Design review: a helical minibinder against a two-component response regulator

The target is a two-component response regulator from Eubacteriales, a member of a family of bacterial signalling proteins; the chain used here may be only one domain of it.

Target sequence: MKVYVEIDEKYEETEVIIKSNQMTDEISRLFYKLSDVEDTVITGIQGERAALLEPKDIVRFYSSNQRVYAQTVDSEYIVKFRLYELEERLESNSFVRISNTDIINLKKVIDIDLSFKGSICIKLKGNIECFVSRRYLSGIKKILGL

The binder is a 90-residue helical minibinder.

Starting binder sequence: SRRLLLLVINEIIIRKGREYLENTPSLSAEERATLRRLIDQLERAFNRVKRLYADPDADDDDIAAAVARLQSVYVQIRRFVEGFERRQAQ

Structure prediction before any mutation:
Amino acid sequence: MKVYVEIDEKYEETEVIIKSNQMTDEISRLFYKLSDVEDTVITGIQGERAALLEPKDIVRFYSSNQRVYAQTVDSEYIVKFRLYELEERLESNSFVRISNTDIINLKKVIDIDLSFKGSICIKLKGNIECFVSRRYLSGIKKILGL
Amino acid sequence: SRRLLLLVINEIIIRKGREYLENTPSLSAEERATLRRLIDQLERAFNRVKRLYADPDADDDDIAAAVARLQSVYVQIRRFVEGFERRQAQ
Repeated sequence: MKVYVEIDEKYEETEVIIKSNQMTDEISRLFYKLSDVEDTVITGIQGERAALLEPKDIVRFYSSNQRVYAQTVDSEYIVKFRLYELEERLESNSFVRISNTDIINLKKVIDIDLSFKGSICIKLKGNIECFVSRRYLSGIKKILGL
Repeated sequence: SRRLLLLVINEIIIRKGREYLENTPSLSAEERATLRRLIDQLERAFNRVKRLYADPDADDDDIAAAVARLQSVYVQIRRFVEGFERRQAQ
């Protein structure tokens, strides 16, 4: 890795530029050290590309056809974690598991159908809907005093 | 993140309650005033829970009491709305 420093009065703010032909774990670690962000970035794969996903931009994780996906408001990425591993990794974040197949970001919740005339439907940013399974329903009722 | 889930759900309930007031012309003036009062109570109870959750020195018994009050107000709102809608369906 080559490191250069340029100092000139014309620069009003200090910049750090990382030039690379691909996103790597090394670049991810450097980004965290320089930006003072949380150490919980998730690598997402979309076709032949990899992206670093910040938890704040992820709407949900879901499993389908034995793959786990991270879904943003406008895109989907394959992630190399099982849902239970994501649950542990993101325990301190705003994510909660609501079924065997879904972990949602509570900060992306727009609406919750609390009629209790069927499954609880949770509406998320990006026109994404998820349903709370029976296993997880009792926790929500308890929170409401029901 | 049980606390965060409680906060998110109740914030949505308050918003939906305010929307219900605006979008339900069949509420009488008395019914509208009652529901508005209950939603105001819910919002005050919610704000108390938020303050206690943010306070590292908050007493667990005070938190439990504040949560119980919030839940009680929500149950009253549910009973009111269910009663109103049952009368409208007849």

The site combines a greasy surface with exposed backbone. On the target, Leu106 lies in a helix, Ile110 to Ile112 form a strand edge, and Lys142 to Leu144 end another helix; loops contribute Ser94, Val109, Leu114, Phe116 and Gly145. The binder covers this with two helices. Helix 1 supplies a mostly hydrophobic face, plus a salt bridge from Lys16 to target Asp111. Helix 3 supplies Gln71, Tyr74 and Arg78, with Gln71 and Arg78 hydrogen-bonding to target backbone. Structures and binding outcomes alike are computed from models of the complex, not measured. Each round applies its mutations to the reference, the best design so far.

Round 1. The mutations are leucine 6 to alanine and isoleucine 12 to arginine, both in helix 1. The variant scores far below the reference, which stays unchanged. In the reference, Leu6 packs against target Ile143 and Ile12 against Asp111 and Ile112. The variant's placement is too uncertain to read new contacts. A charged arginine is probably a poor substitute for isoleucine beside Ile112, though the loss of bulk at position 6 could matter as much.

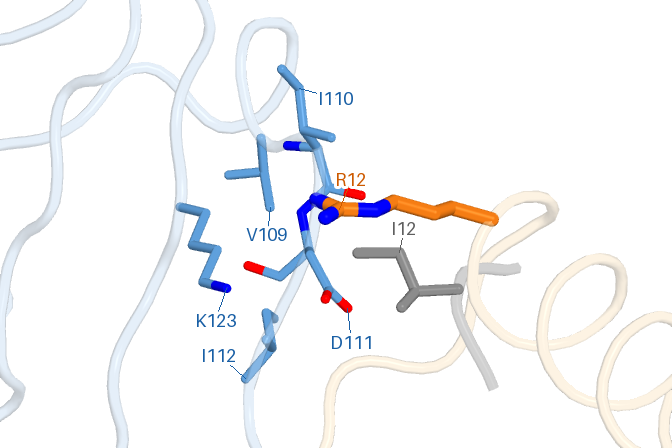
Isoleucine 12 to arginine near target Val109, Ile110, Asp111, Ile112 and Lys123, with the old side chain gray, the new one orange and the target blue. Only one of the repeated predictions is pictured each time, with dashes for its possible hydrogen bonds; the text counts only contacts that most of the models share.

Round 2. Arginine 2 becomes proline and isoleucine 12 becomes alanine. The pair comes out far behind in the prediction, and the reference is kept. Arg2 lies along target Ile143, while Ile12 covers Asp111 and Ile112. Again the model gives no dependable placement. Alanine is nonpolar but small, so it likely covers less of the target than isoleucine; the proline's share is unknown.

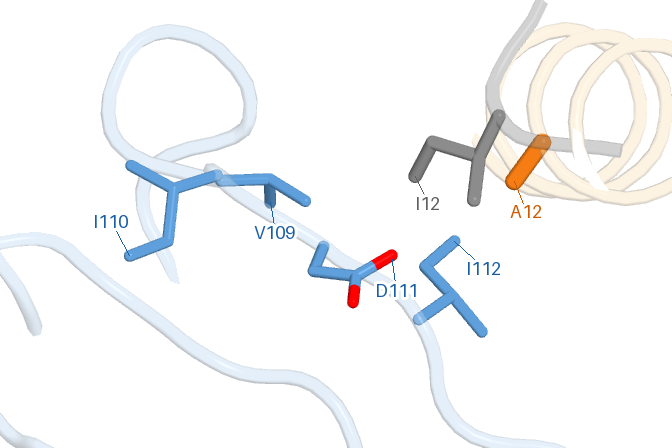
Isoleucine 12 to alanine, with target Val109, Ile110, Asp111 and Ile112.

Round 3. Leucine 4 in helix 1 becomes glutamate, and phenylalanine 46 in helix 2 becomes tyrosine. The modelled interface improves, and this variant becomes the reference. Leu4 touched target Ser94 and Leu106; Glu4 stays against Ser94 and adds a hydrogen bond to it. Position 46 has no steady target contact before or after. The polar match with Ser94 may explain the gain, but the two mutations are not tested apart.

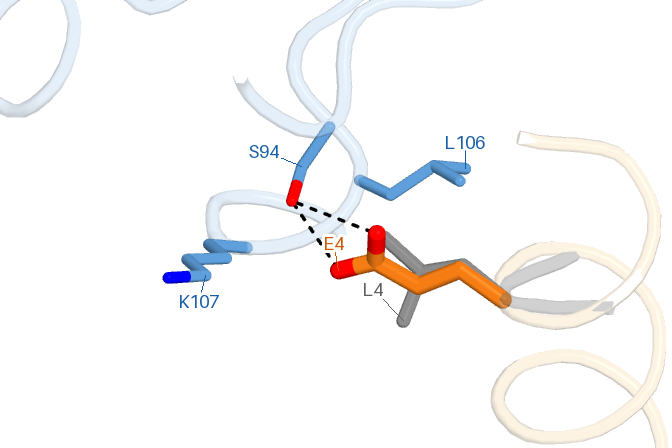
Leucine 4 to glutamate, with target Ser94, Leu106 and Lys107.

Round 4. The mutations are leucine 5 to valine in helix 1 and glutamine 71 to glutamate in helix 3. Together they are predicted to diminish binding severely, so the reference stands. Leu5 packs on target Leu106 and Ile143. Gln71 hydrogen-bonds to the backbone of Lys142 and Ile143 and rests against Leu144 and Gly145. No reliable pose shows what replaces these contacts. Glutamate is similar in size but swaps a neutral amide for a negative charge, which may suit this backbone less well.

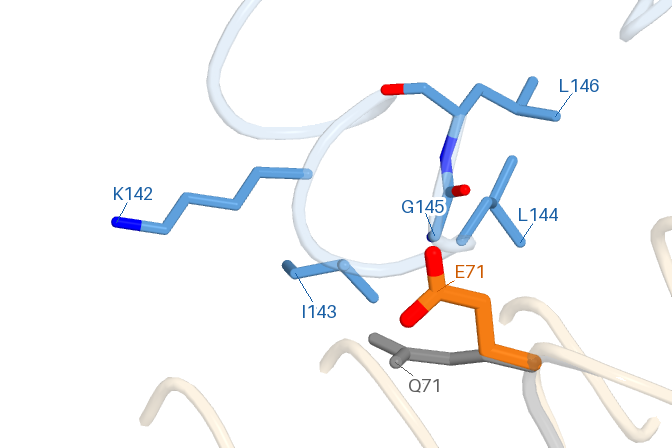
Glutamine 71 to glutamate, with target Lys142, Ile143, Leu144, Gly145 and Leu146.

Round 5. Glutamate 4 becomes asparagine and isoleucine 12 becomes phenylalanine. The modelled interaction gets far weaker, and the reference is retained. Glu4 holds its hydrogen bond to target Ser94; Ile12 sits on Asp111 and Ile112. The new arrangement cannot be trusted in detail. Phenylalanine is hydrophobic but bulkier, so size may be the difficulty at position 12, although the shorter, uncharged asparagine could also contribute.

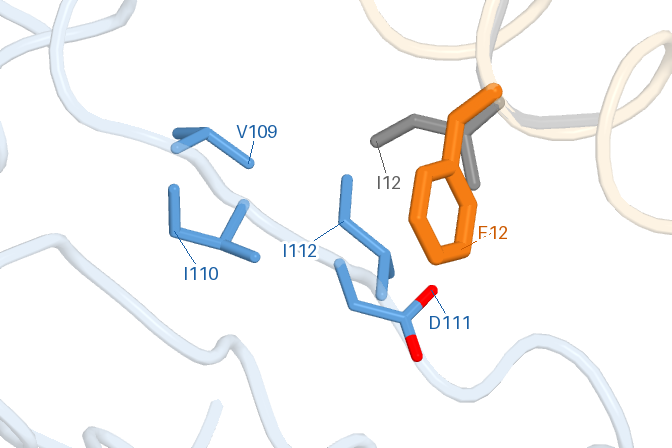
Isoleucine 12 to phenylalanine, with target Val109, Ile110, Asp111 and Ile112.

Round 6. Two hydrophobic swaps in helix 1 follow: valine 8 to phenylalanine and isoleucine 13 to leucine. The result scores far below the reference, which carries on. Val8 contacts target Val109, and Ile13 contacts Leu114. The variant has no well-determined pose. Both positions remain greasy, so polarity is not the issue; the much larger phenylalanine may fit poorly, but the contacts cannot confirm it.

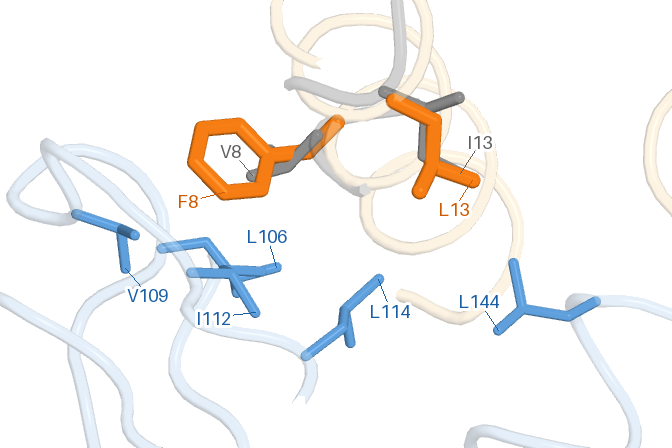
Valine 8 to phenylalanine and isoleucine 13 to leucine, with target Leu106, Val109, Ile112, Leu114 and Leu144.

Round 7. Leucine 5 becomes methionine and asparagine 10 becomes phenylalanine, both in helix 1. This combination comes out ahead in the prediction and becomes the new reference. Met5 keeps Leu5's contacts with target Leu106 and Ile143 and reaches Ile140 as well. Asn10 had no steady contact, whereas Phe10 packs on Ile143 and Leu144. Nearby, Ile9 shifts from Leu144 to Ile143. The added hydrophobic contact plausibly helps, without showing which mutation matters more.

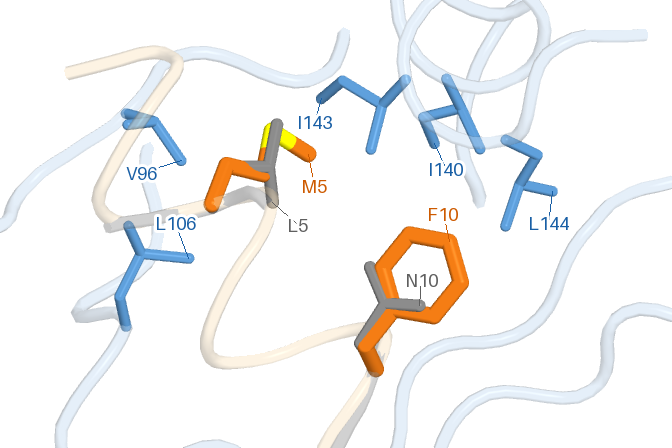
Leucine 5 to methionine and asparagine 10 to phenylalanine, with target Val96, Leu106, Ile140, Ile143 and Leu144.

Round 8. Leucine 6 and isoleucine 12 both become alanine. The modelled interface deteriorates sharply, leaving the reference in place. This time the pose is readable. Ala6 still touches target Ile143, but Ala12 keeps only Ile112 and loses Asp111. On helix 3, Arg78 also gives up its hydrogen bond to the backbone of Leu114. Two smaller side chains probably bury less greasy surface.

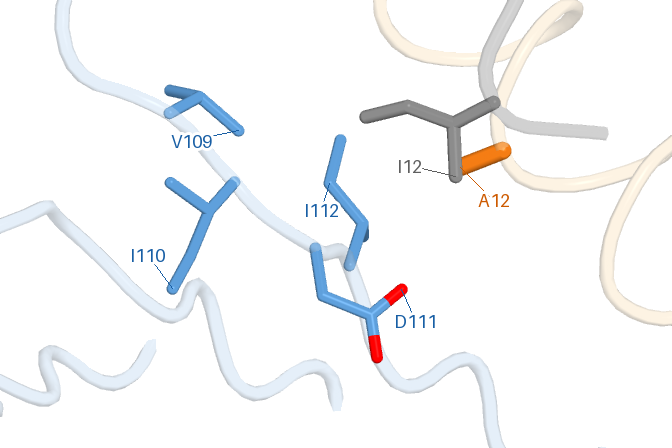
Isoleucine 12 to alanine, with target Val109, Ile110, Asp111 and Ile112.

Round 9. Arginine 2 becomes glutamate and, in helix 3, tyrosine 74 becomes phenylalanine. The variant is predicted to bind much more weakly than the reference, which remains. The binder settles differently on the target. Residue 2 leaves Ile143 and hydrogen-bonds to the backbone of Lys117 and Gly118; residue 74 exchanges Leu144 for Val109. Phenylalanine lacks tyrosine's hydroxyl, but the contacts do not show why the pose moves.

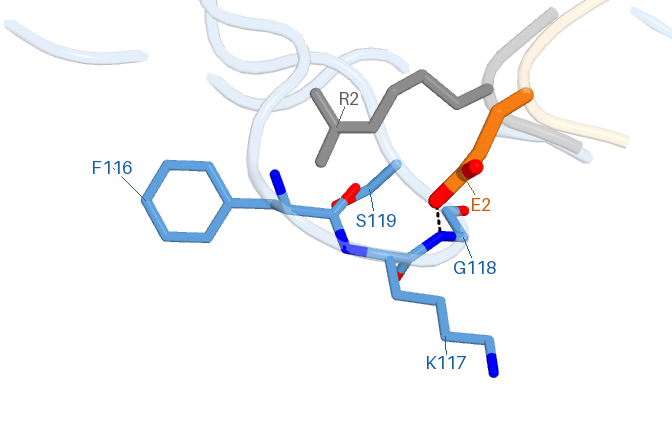
Arginine 2 to glutamate, with target Phe116, Lys117, Gly118 and Ser119.

Round 10. Arginine 2 to glutamate returns, now with isoleucine 12 to alanine. It falls far behind the reference in the prediction, and nothing is carried forward. Glu2 still lies against target Ile143, and Ile9 gains Ile140. Ala12, however, retains Ile112 without Asp111, and Arg78 again loses its hydrogen bond to the backbone of Leu114. Alanine's reduced bulk is a likely contributor.

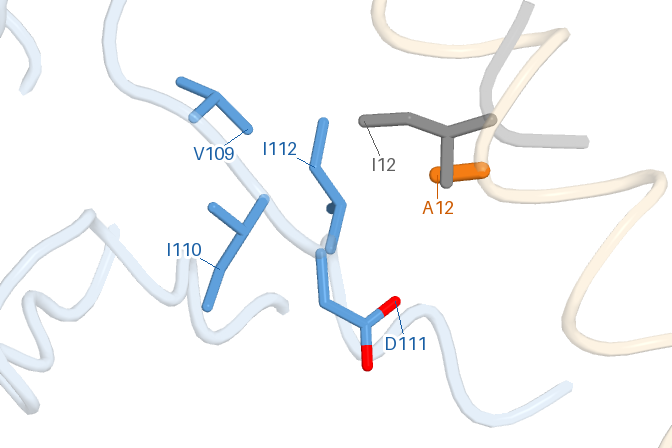
Isoleucine 12 to alanine, with target Val109, Ile110, Asp111 and Ile112.

Round 11. Isoleucine 12 to alanine is paired with glutamate 19 to arginine, farther along helix 1. Predicted binding drops heavily, so the reference does not change. Ala12 loses Asp111, while Arg19, where glutamate had no steady contact, merely grazes that same aspartate. Ile9 picks up Ile112, but Arg78 loses its backbone hydrogen bond to Leu114. The opposite charges of Arg19 and Asp111 evidently do not make up for the losses in the model.

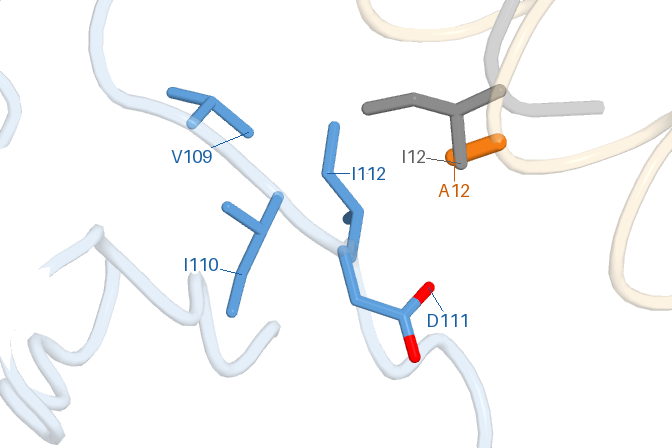
Isoleucine 12 to alanine, with target Val109, Ile110, Asp111 and Ile112.

Round 12. Glutamate 19 to arginine now accompanies tyrosine 74 to phenylalanine. The modelled interaction becomes far weaker, and the reference holds. The binder again adopts a different pose: Arg19 only skims target Glu91 and Ser92, and Phe74 contacts Val109 instead of Leu144. The missing hydroxyl may matter, but no hydrogen bond from Tyr74 is seen in the reference, so the cause stays open.

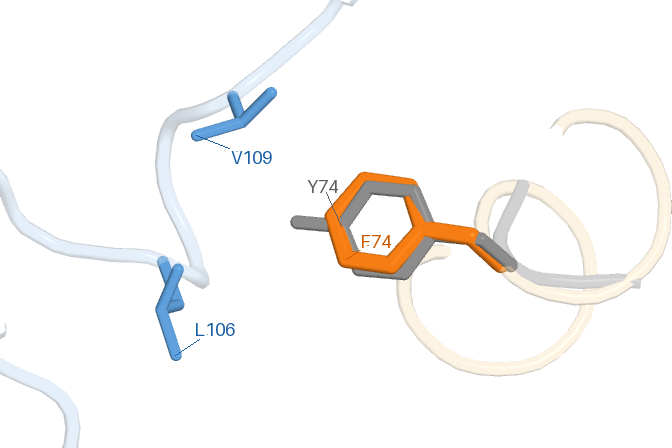
Tyrosine 74 to phenylalanine, with target Leu106 and Val109.

Round 13. Isoleucine 9 in helix 1 becomes leucine, together with tyrosine 74 to phenylalanine. This scores far below the reference, which is kept. The pose changes once more. Residue 9 moves from target Ile143 to Ile112, and residue 74 from Leu144 to Val109 and Ile112. Both replacements are hydrophobic and still make contact, so the contacts alone do not explain the size of the drop.

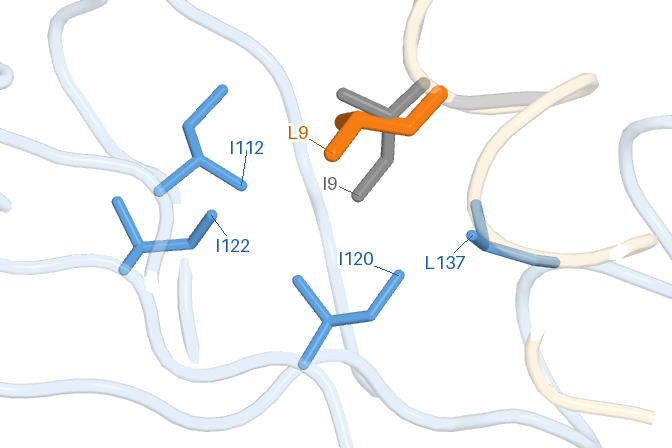
Isoleucine 9 to leucine, with target Ile112, Ile120, Ile122 and Leu137.

Round 14. Arginine 2 becomes asparagine and arginine 15 becomes glutamine, both in helix 1. The prediction is practically level with the reference, which is not replaced. Asn2 makes only a glancing contact with target Ile143, and Gln15 loses Arg15's hydrogen bond to the backbone of Ile110. Arg78 also lets go of Leu146. Since these losses cost little overall, the two arginine contacts appear to be minor contributors in the model.

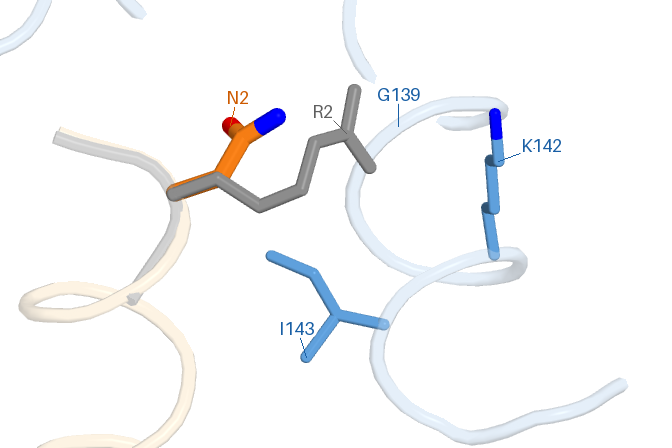
Arginine 2 to asparagine, with target Gly139, Lys142 and Ile143.

Round 15. Glutamate 4 becomes tyrosine and glutamine 71 becomes glycine. Together they are predicted to weaken binding clearly, and the reference stays. Tyr4 keeps target Ser94 and Leu106 and adds Lys107, but without glutamate's hydrogen bond to Ser94. Gly71 has no side chain to hydrogen-bond to the backbone of Lys142 and Ile143, and only brushes Ile143. That missing anchor is a reasonable suspect, even as neighbouring helix 1 residues find new contacts.

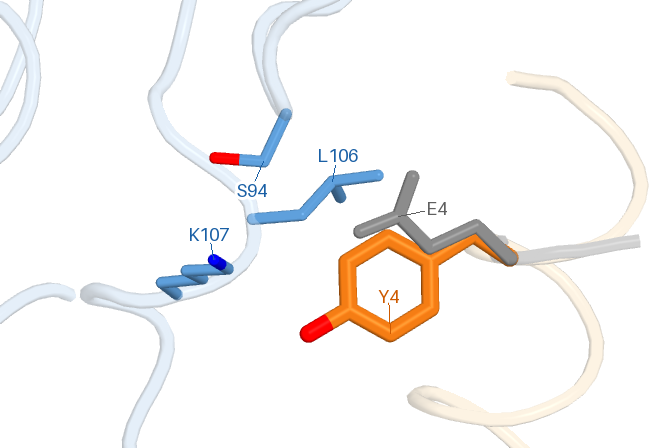
Glutamate 4 to tyrosine, with target Ser94, Leu106 and Lys107.

Round 16. Leucine 6 becomes lysine and phenylalanine 10 becomes glutamate. The variant comes out far behind the reference, which continues unchanged. Leu6 packs on target Ile143, and Phe10 on Ile143 and Leu144. The replacements have no trustworthy pose. Placing two charged side chains against this greasy patch is probably unfavorable.

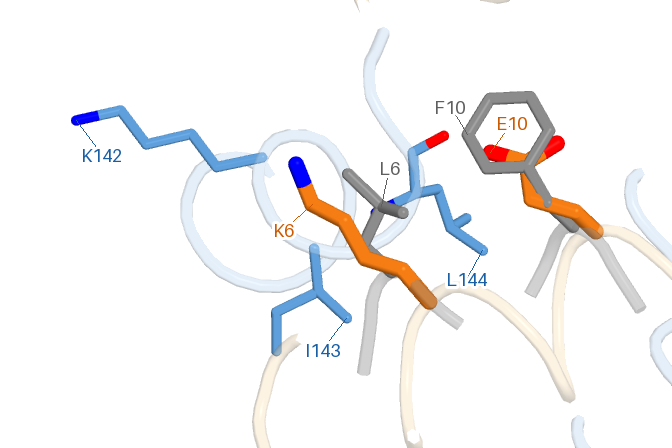
Phenylalanine 10 to glutamate and leucine 6 to lysine, with target Lys142, Ile143 and Leu144.

Round 17. Glutamate 4 becomes lysine and leucine 6 becomes phenylalanine. The modelled interface is far poorer, and the reference is kept. Lys4 preserves the hydrogen bond to target Ser94 but loses Leu106; Phe6 still packs on Ile143. Arg78 loses its hydrogen bond to the backbone of Leu114. The Ser94 bond alone is therefore not enough, and the reversed charge at position 4 or the bulk at position 6 may be at fault.

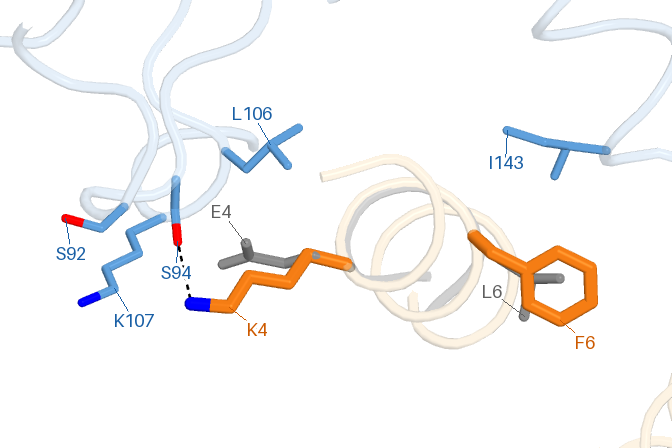
Glutamate 4 to lysine and leucine 6 to phenylalanine, with target Ser92, Ser94, Leu106, Lys107 and Ile143.

The best design overall is the reference set in round 7. It carries Glu4, Met5, Phe10 and Tyr46, and its predicted binding is far better than that of the starting design.

Final binder sequence: SRREMLLVIFEIIIRKGREYLENTPSLSAEERATLRRLIDQLERAYNRVKRLYADPDADDDDIAAAVARLQSVYVQIRRFVEGFERRQAQ

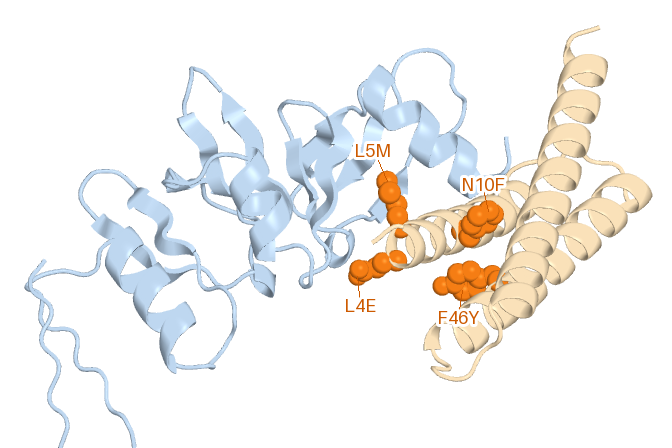
The whole final complex, with the target pale blue, the binder pale orange and the side chains that differ from the start as orange spheres.

What this target wants, as far as the predictions favor anything, is a close-fitting hydrophobic helix 1 with polar anchors around it. Met5, Leu6 and Phe10 cover target Leu106, Ile140, Ile143 and Leu144. Charge at positions 6 and 10 together does badly, and alanine or phenylalanine at position 6 also appears only in losing pairs. Ile12 is the most consistent signal: arginine, alanine and phenylalanine all fall far behind, each alongside another mutation, so a mid-sized hydrophobic side chain against Asp111 and Ile112 looks safest. Val8, Ile9 and Ile13 are best left alone, on thinner evidence.

At position 4, glutamate beside Ser94 is favored over leucine, while asparagine, tyrosine and lysine appear only in losing pairs. On helix 3, Gln71 should keep its neutral, hydrogen-bonding side chain; glutamate and glycine both accompany losses. Tyr74 should stay too, since every pairing with phenylalanine shifts the pose and scores far lower. Arg78 deserves protection because its bond to the backbone of Leu114 disappears in several weaker variants. Arg2 and Arg15 offer more freedom, at least toward asparagine and glutamine, but proline or glutamate at position 2 has no favorable result. Because the mutations came in pairs, these preferences are best checked one at a time.